Q: The target is a plasmid stabilization system protein from Bacteria candidate phyla, possibly one domain of it.

Target sequence: MKIVESHKFRKSFNSLDISVKRKTQKQFNLFLQNVFHPSLNTEKLEPKNKNIWSFRIDKNFRVIFTFTDKEKIYILDIGPHNIYKKIK

Starting nanobody, numbered sequentially like the target: QVQLVESGGGLVQAGGSLRLSCAASGLTFNVLAMGWFRQAPGKEREFVAAIGLFDLTDYADSVKGRFTISRDNSKNTQYLQMNSLKPEDTAVYYCAAKEYRRGRPPGPYQYWGQGTQVTVSS

Backbone model:
């Protein structure tokens, strides 16, 4: 499994406080082991036909992503827990 | 087969600078982190710097502000720019890498170079 990051994700990640960046790296280590690792609270977002998913960094931050073919994951963005309102 | 090869070590006067390079071969694009460790005579190997996912960097307190780690993914090479060197920085410097392993927790660094000597004279 490989991660491909969007330009938007990198800009958002770079703007985070260092403590959130470190938590993000820790959570990505778990994500690479198992996308559905329990501490990630991975969930598919509505509308389900867009194939947009999220996982938890901490109580305040989430990553949104999508599955592609060939076992790749495209990372769309990171931000506050309500960022998925921007995807609609 | 993964191999890490350090270069750029040598003798330098205190206050000077060195740039270490670590070229990796046999790595895939699933590396979690690359880093530098050092070991002075009679001491345990200690962490110096690392660069991880999304180029997040970490530094030991003793080198923060003086050393900068960077990476060129197109060449599978990481660099350690060492400025304002002190005699206390004298050590063998080791390049290390940590790969992703599906279904297993992140472990310690799995791959190590042979080391390059850095000597800082007063």
């Amino acid at each position: 499994m490989k991660i491909v990051e969007s330009h938007k994700f990198r800009k958002s990640f770079n703007s985070l406080d260092i403590s959130v960046k470190r938590k993000t790296q820790k959570q990505f280590n778990l994500f690479l082991q198992n996308v559905f690792h329990p501490s990630l609270n991975t969930e598919k977002l509505e509308p389900k036909n867009k194939n947009i998913w999220s996982f938890r960094i901490d109580k305040n931050f989430r990553v949104i992503f999508t599955f592609t073919d060939k076992e790749k994951i495209y990372i769309l963005d990171i931000g506050p827990h309500n960022i998925y309102k921007k995807i609609k | 087969q993964v191999q890490l090869v350090e270069s750029g070590g040598g003798l330098v006067q205190a206050g000077g600078s060195l740039r270490l390079s670590c070229a990796a071969s046999g790595l895939t694009f699933n590396v979690l982190a690359m880093g530098w460790f050092r070991q002075a005579p009679g001491k345990e190997r200690e962490f110096v710097a690392a660069i991880g996912l999304f180029d997040l960097t970490d530094y030991a307190d003793s080198v923060k502000g003086r050393f900068t780690i960077s990476r060129d993914n197109s060449k599978n090479t990481q660099y350690l720019q060492m400025n304002s060197l002190k005699p206390e920085d004298t050590a063998v410097y080791y390049c290390a890498a940590k790969e992703y392993r599906r279904g297993r927790p992140p472990g310690p660094y799995q791959y190590w170079g042979q080391g390059t000597q850095v000597t800082v004279s007063s």

A: All structures and outcomes here are computed, with binding judged from predicted interfaces rather than measured.

Q: What does the first trial, L32N+L53I+Y100Q, do to the nanobody?

A: Predicted binding is far weaker. Originally, binder Y100 in CDR3 lies against target L32 and Q33 and hydrogen-bonds to the former's backbone, while binder L32 in CDR1 and L53 in CDR2 graze the same helix. The variant has no reliable placement, so its contacts cannot be read. The starting design remains the current lead.

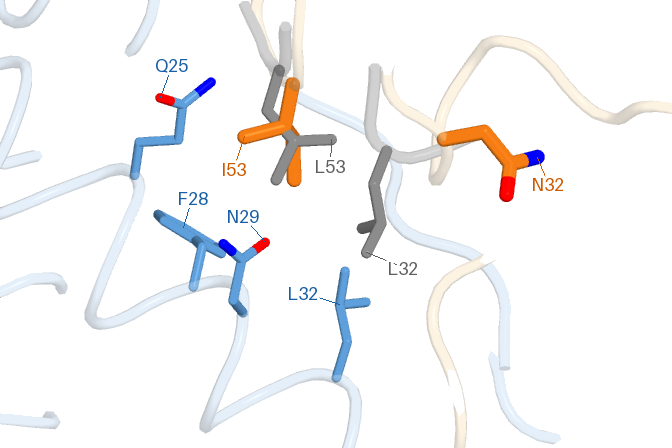
Binder L53I and L32N near target Q25, F28, N29 and L32, with old side chains gray, new ones orange and target residues blue. In every panel, a dashed line is a polar contact in that particular model; only those that persist from model to model count as bonds in the text.

Q: And R102P+R104I+P108V+Q110N, all in CDR3?

A: The score is essentially unchanged, and the swaps are dropped. The binder loses R102's salt bridge to target E71, R104's light touch on target Q33 and Y100's hydrogen bond, which suggests these are dispensable. Positions 108 and 110 have no lasting contact either way.

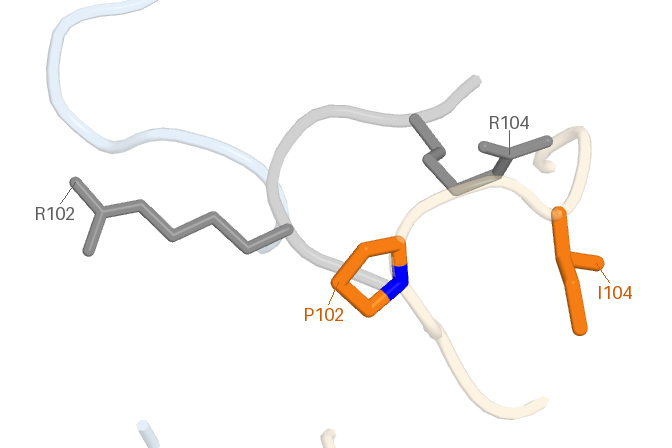
R102P and R104I, with the old binder overlaid on the new pose and no target residue close enough to draw.

Q: What about L32M+G52E+L53I?

A: The modelled interface deteriorates sharply. Binder E52 in CDR2 gains a hydrogen bond to target Q25, M32 remains marginal, and I53 no longer grazes target Q25 or N29. These small shifts do not explain the loss.

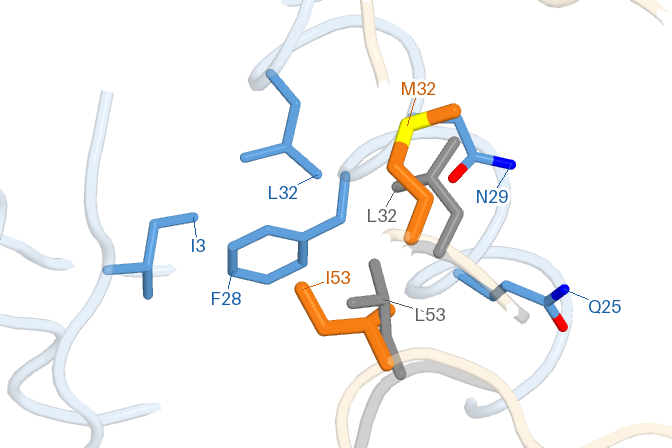
L53I and L32M beside target I3, Q25, F28, N29 and L32.

Q: How does N30M+T57A+Y100A fare?

A: It is superior by the score and becomes the current lead. In CDR1, binder N30 has no lasting contact, whereas M30 reaches target I3 and L32, a plausible hydrophobic gain. A100 still meets target L32 without the tyrosine's hydrogen bond, binder L32 settles against target N29, and position 57 stays clear. No swap can be credited alone.

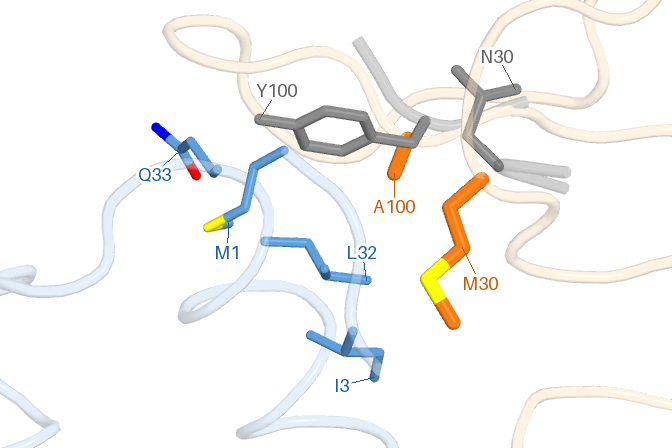
N30M and Y100A with target M1, I3, L32 and Q33.

Q: What comes of G52H+R104I+P106L?

A: Predicted binding holds level, so the current lead stands. Binder H52 rests against target Q25, which glycine only grazes, and L106 in CDR3 keeps target N29 but loses Q33. Backbone hydrogen bonds form from binder I104 to target Q33 and A57 to target R22, while those from binder L53 and G103 disappear. The changes may cancel.

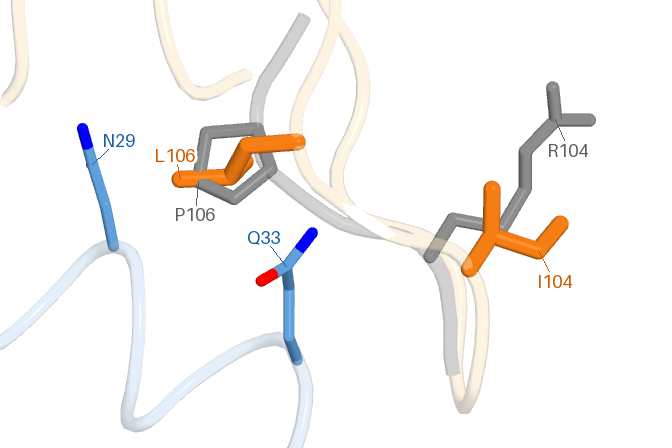
P106L and R104I near target N29 and Q33.

Q: And L53I+R104P?

A: It is far inferior by the score. Binder I53 keeps the backbone hydrogen bond to target Q25 and meets F28, but P104 leaves target Q33. Binder G103 loses its bond to Q33, and F54 loses target I3. Proline may distort CDR3, although L53I also appears in two earlier large losses.

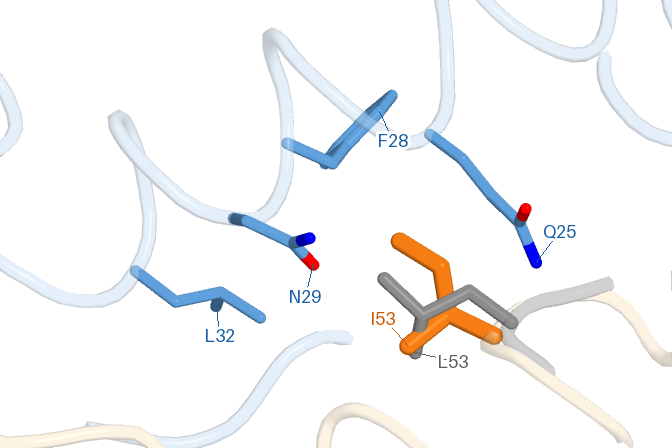
L53I among target Q25, F28, N29 and L32.

Q: What happens with F29D+G52H+P106L+G107E?

A: The modelled interface improves, making this the current lead. Binder H52 lies against target Q25, L106 covers both N29 and Q33, and A57's backbone bonds to target R22, although binder D55 loses its salt bridge to target R10. D29 in CDR1 only brushes target M1, and E107 has no stable partner. G52H and P106L give no gain alongside R104I, so the new acidic residues or keeping R104 may matter.

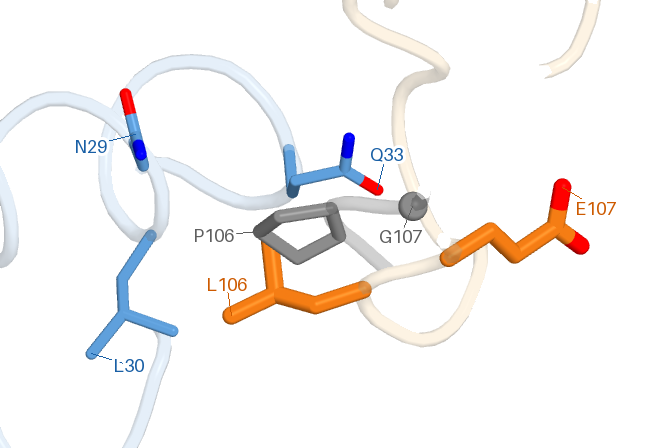
P106L and G107E near target N29, L30 and Q33.

Q: How about D29I+F54L+E99W+L106V?

A: Predicted binding is much weaker. Binder F54 in CDR2 spans target E5, F9, F13, Q25 and F28. Leucine loses E5 and adds T24 and a backbone bond to R10, but may fill this aromatic pocket less well. The shorter V106 loses target N29, while I29 and W99 make no lasting contact.

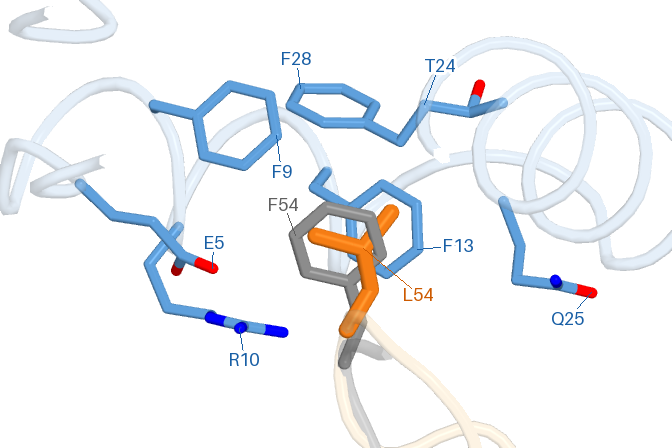
F54L amid target E5, F9, R10, F13, T24, Q25 and F28.

Q: What does D58T+G103H+R104Y give?

A: A design that is inferior by the score. In CDR2, binder T58 still touches target R22 but lacks the charge for aspartate's salt bridge. H103 loses glycine's backbone bond to target Q33, and Y104 drifts clear. Binder D55 regains its salt bridge to target R10, apparently without compensating.

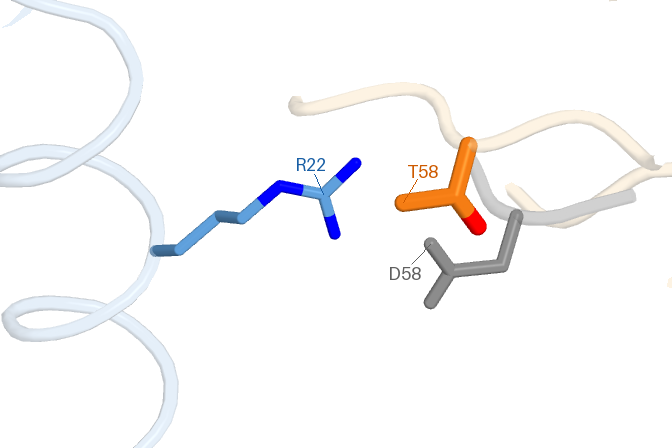
D58T beside target R22.

Q: And L32K+R102K+R104H+P105F?

A: The modelled interface deteriorates greatly. Binder L32 sits against target N29 and L32, whereas lysine merely skims N29 and Q33, perhaps because charge suits this partly hydrophobic spot poorly. All three swapped CDR3 positions also lose their faint contact with target Q33.

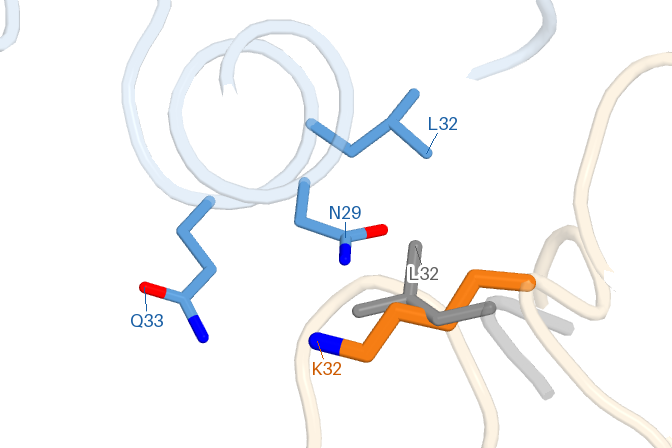
L32K near target N29, L32 and Q33.

Q: Where does L32F+L53M+D58L land?

A: Far below the current lead by the score. Binder F32 trades target L32 for Q25, and M53 trades target F28 for L32 and a backbone bond to Q25. L58 touches target R22 without a salt bridge, and binder A57's bond to R22 goes too. Hydrophobicity alone does not seem enough.

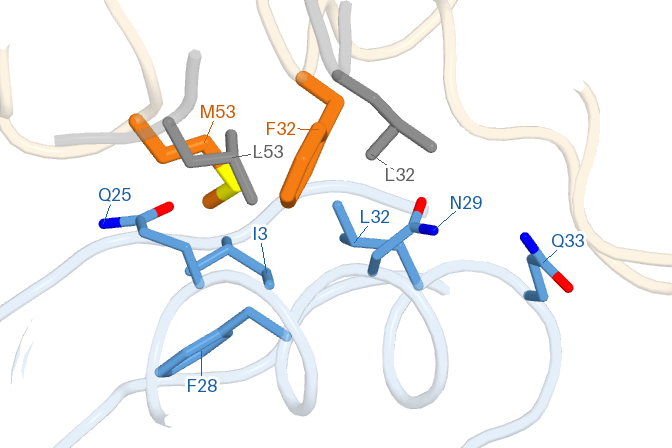
L32F and L53M with target I3, Q25, F28, N29, L32 and Q33.

Q: What follows from L32A+F54L+D58E+L106I?

A: Much weaker predicted binding. Binder A32 no longer reaches the target, L54 again loses target E5, and I106 loses target Q33. E58 keeps the negative charge yet has no stable contact with target R22, suggesting that side-chain length matters too.

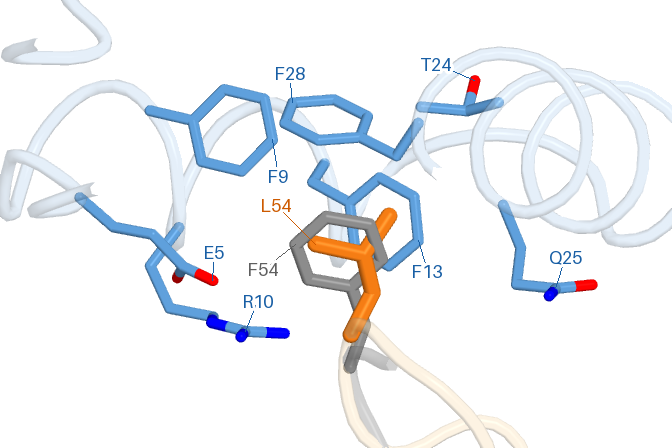
F54L surrounded by target E5, F9, R10, F13, T24, Q25 and F28.

Q: And L32S+H52Q+L106W?

A: The modelled interface deteriorates, even though binder Q52 adds a hydrogen bond to target Q25. The small S32 only brushes target N29, and W106, possibly too bulky, loses both N29 and Q33.

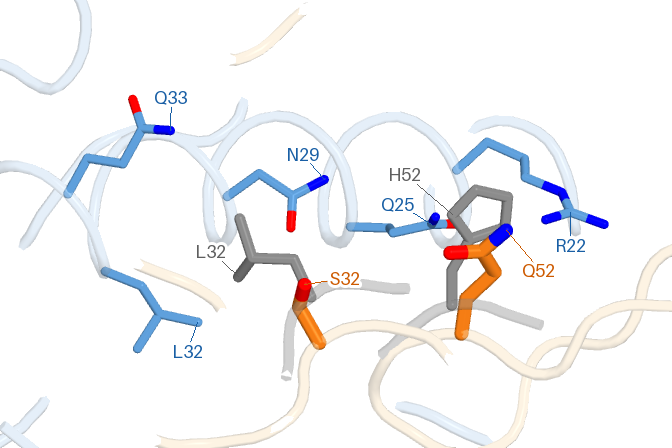
L32S and H52Q near target R22, Q25, N29, L32 and Q33.

Q: How does L53H+R104Q compare?

A: It is inferior by the score. Binder H53 keeps target F28 and adds L32, though a polar ring may suit them less well than leucine does. Q104 grazes target Q33 as arginine does. Elsewhere, binder M30 shifts from target K2 and I3 to M1, and G103 loses its bond to Q33.

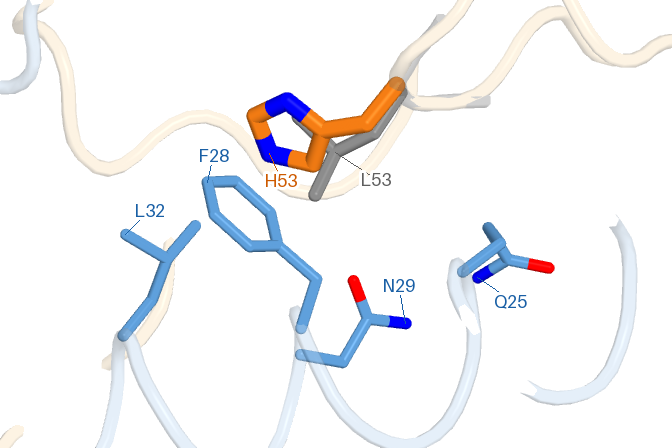
L53H beside target Q25, F28, N29 and L32.

Q: What about R101K+P108V?

A: Predicted binding is stronger, and this becomes the current lead. In CDR3, binder R101 only grazes target Q33, whereas K101 bonds to it through the backbone as G103's bond disappears. Binder L53 gains target L32, and F54 gains T24. V108 has no lasting contact, so the pair may work by adjusting the loop's shape.

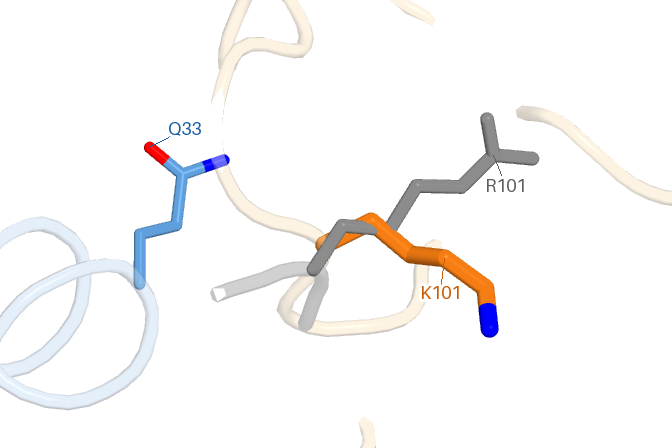
R101K beside target Q33.

Q: And L32Y+L53M+K101Y?

A: The design is far inferior by the score. Binder Y32 keeps target N29 but loses L32, and Y101 loses the bond to target Q33. M53 keeps leucine's partners, but neighbouring F54 loses target T24 and Q25, perhaps because the larger rings displace the loops.

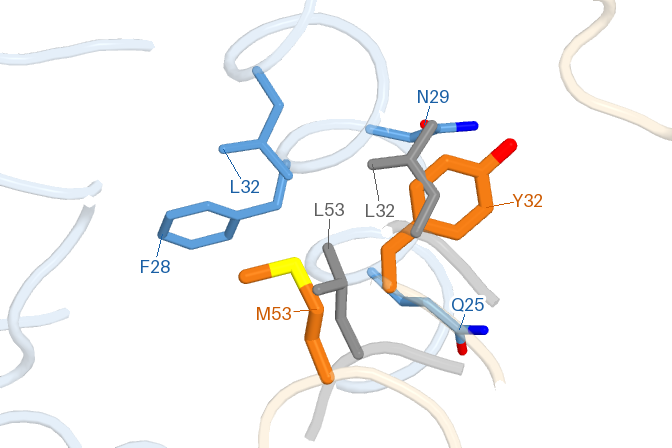
L32Y and L53M near target Q25, F28, N29 and L32.

Q: What does F54P+R104D do?

A: The modelled interface deteriorates severely, leaving no dependable arrangement to inspect. Proline removes the binder ring that fills the target's aromatic pocket, and aspartate reverses the charge at R104, whose backbone bonds to target Q33 in the current lead. Losing the ring seems the likelier cause, but neither swap is isolated.

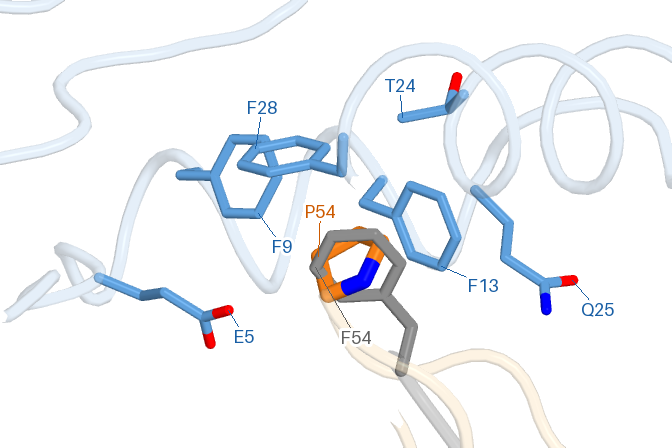
F54P with target E5, F9, F13, T24, Q25 and F28.

Q: Which design is best overall?

A: The current lead, which carries N30M+T57A+Y100A, F29D+G52H+P106L+G107E and R101K+P108V. Its predicted binding is far stronger than the start's, and its modelled interface is confident.

Final sequence: QVQLVESGGGLVQAGGSLRLSCAASGLTDMVLAMGWFRQAPGKEREFVAAIHLFDLADYADSVKGRFTISRDNSKNTQYLQMNSLKPEDTAVYYCAAKEAKRGRPLEVYQYWGQGTQVTVSS

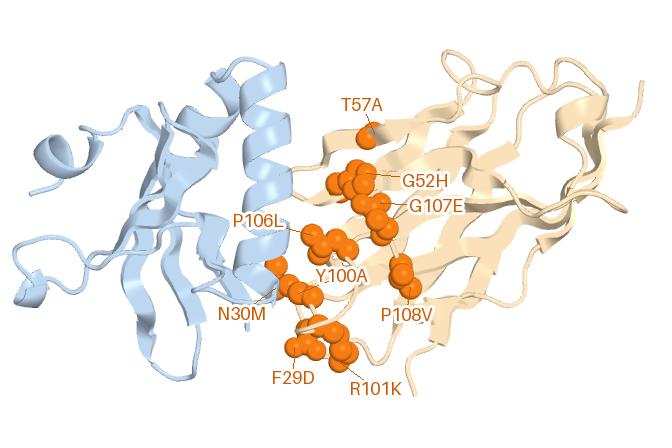
The final complex, with the target pale blue, the binder pale orange and side chains that differ from the start as orange spheres.

Q: What does this target want from a binder?

A: The predictions favor a hydrophobic core: phenylalanine at binder 54 among target F9, F13 and F28, leucine at 53 against target F28 and L32, leucine at 32 against target N29 and L32, and methionine at 30 reaching target K2, I3 and L32. Alanine suffices at 100.

Around that core, they favor binder H52 against target Q25, L56 along target K21, R22 and Q25, and aspartate at 58 pairing with target R22, which A57's backbone also holds. In CDR3, binder L106 covers target N29, L30 and Q33, while K101 and R104 make backbone bonds to Q33.

They disfavor replacing binder L32, L53, F54 or D58, even with similar residues, and bulky rings at 101 or 106. Salt bridges to target R10 and E71 appear optional, and an extra hydrogen bond to target Q25 does not rescue a design. Because every trial combines swaps, these preferences remain inferences.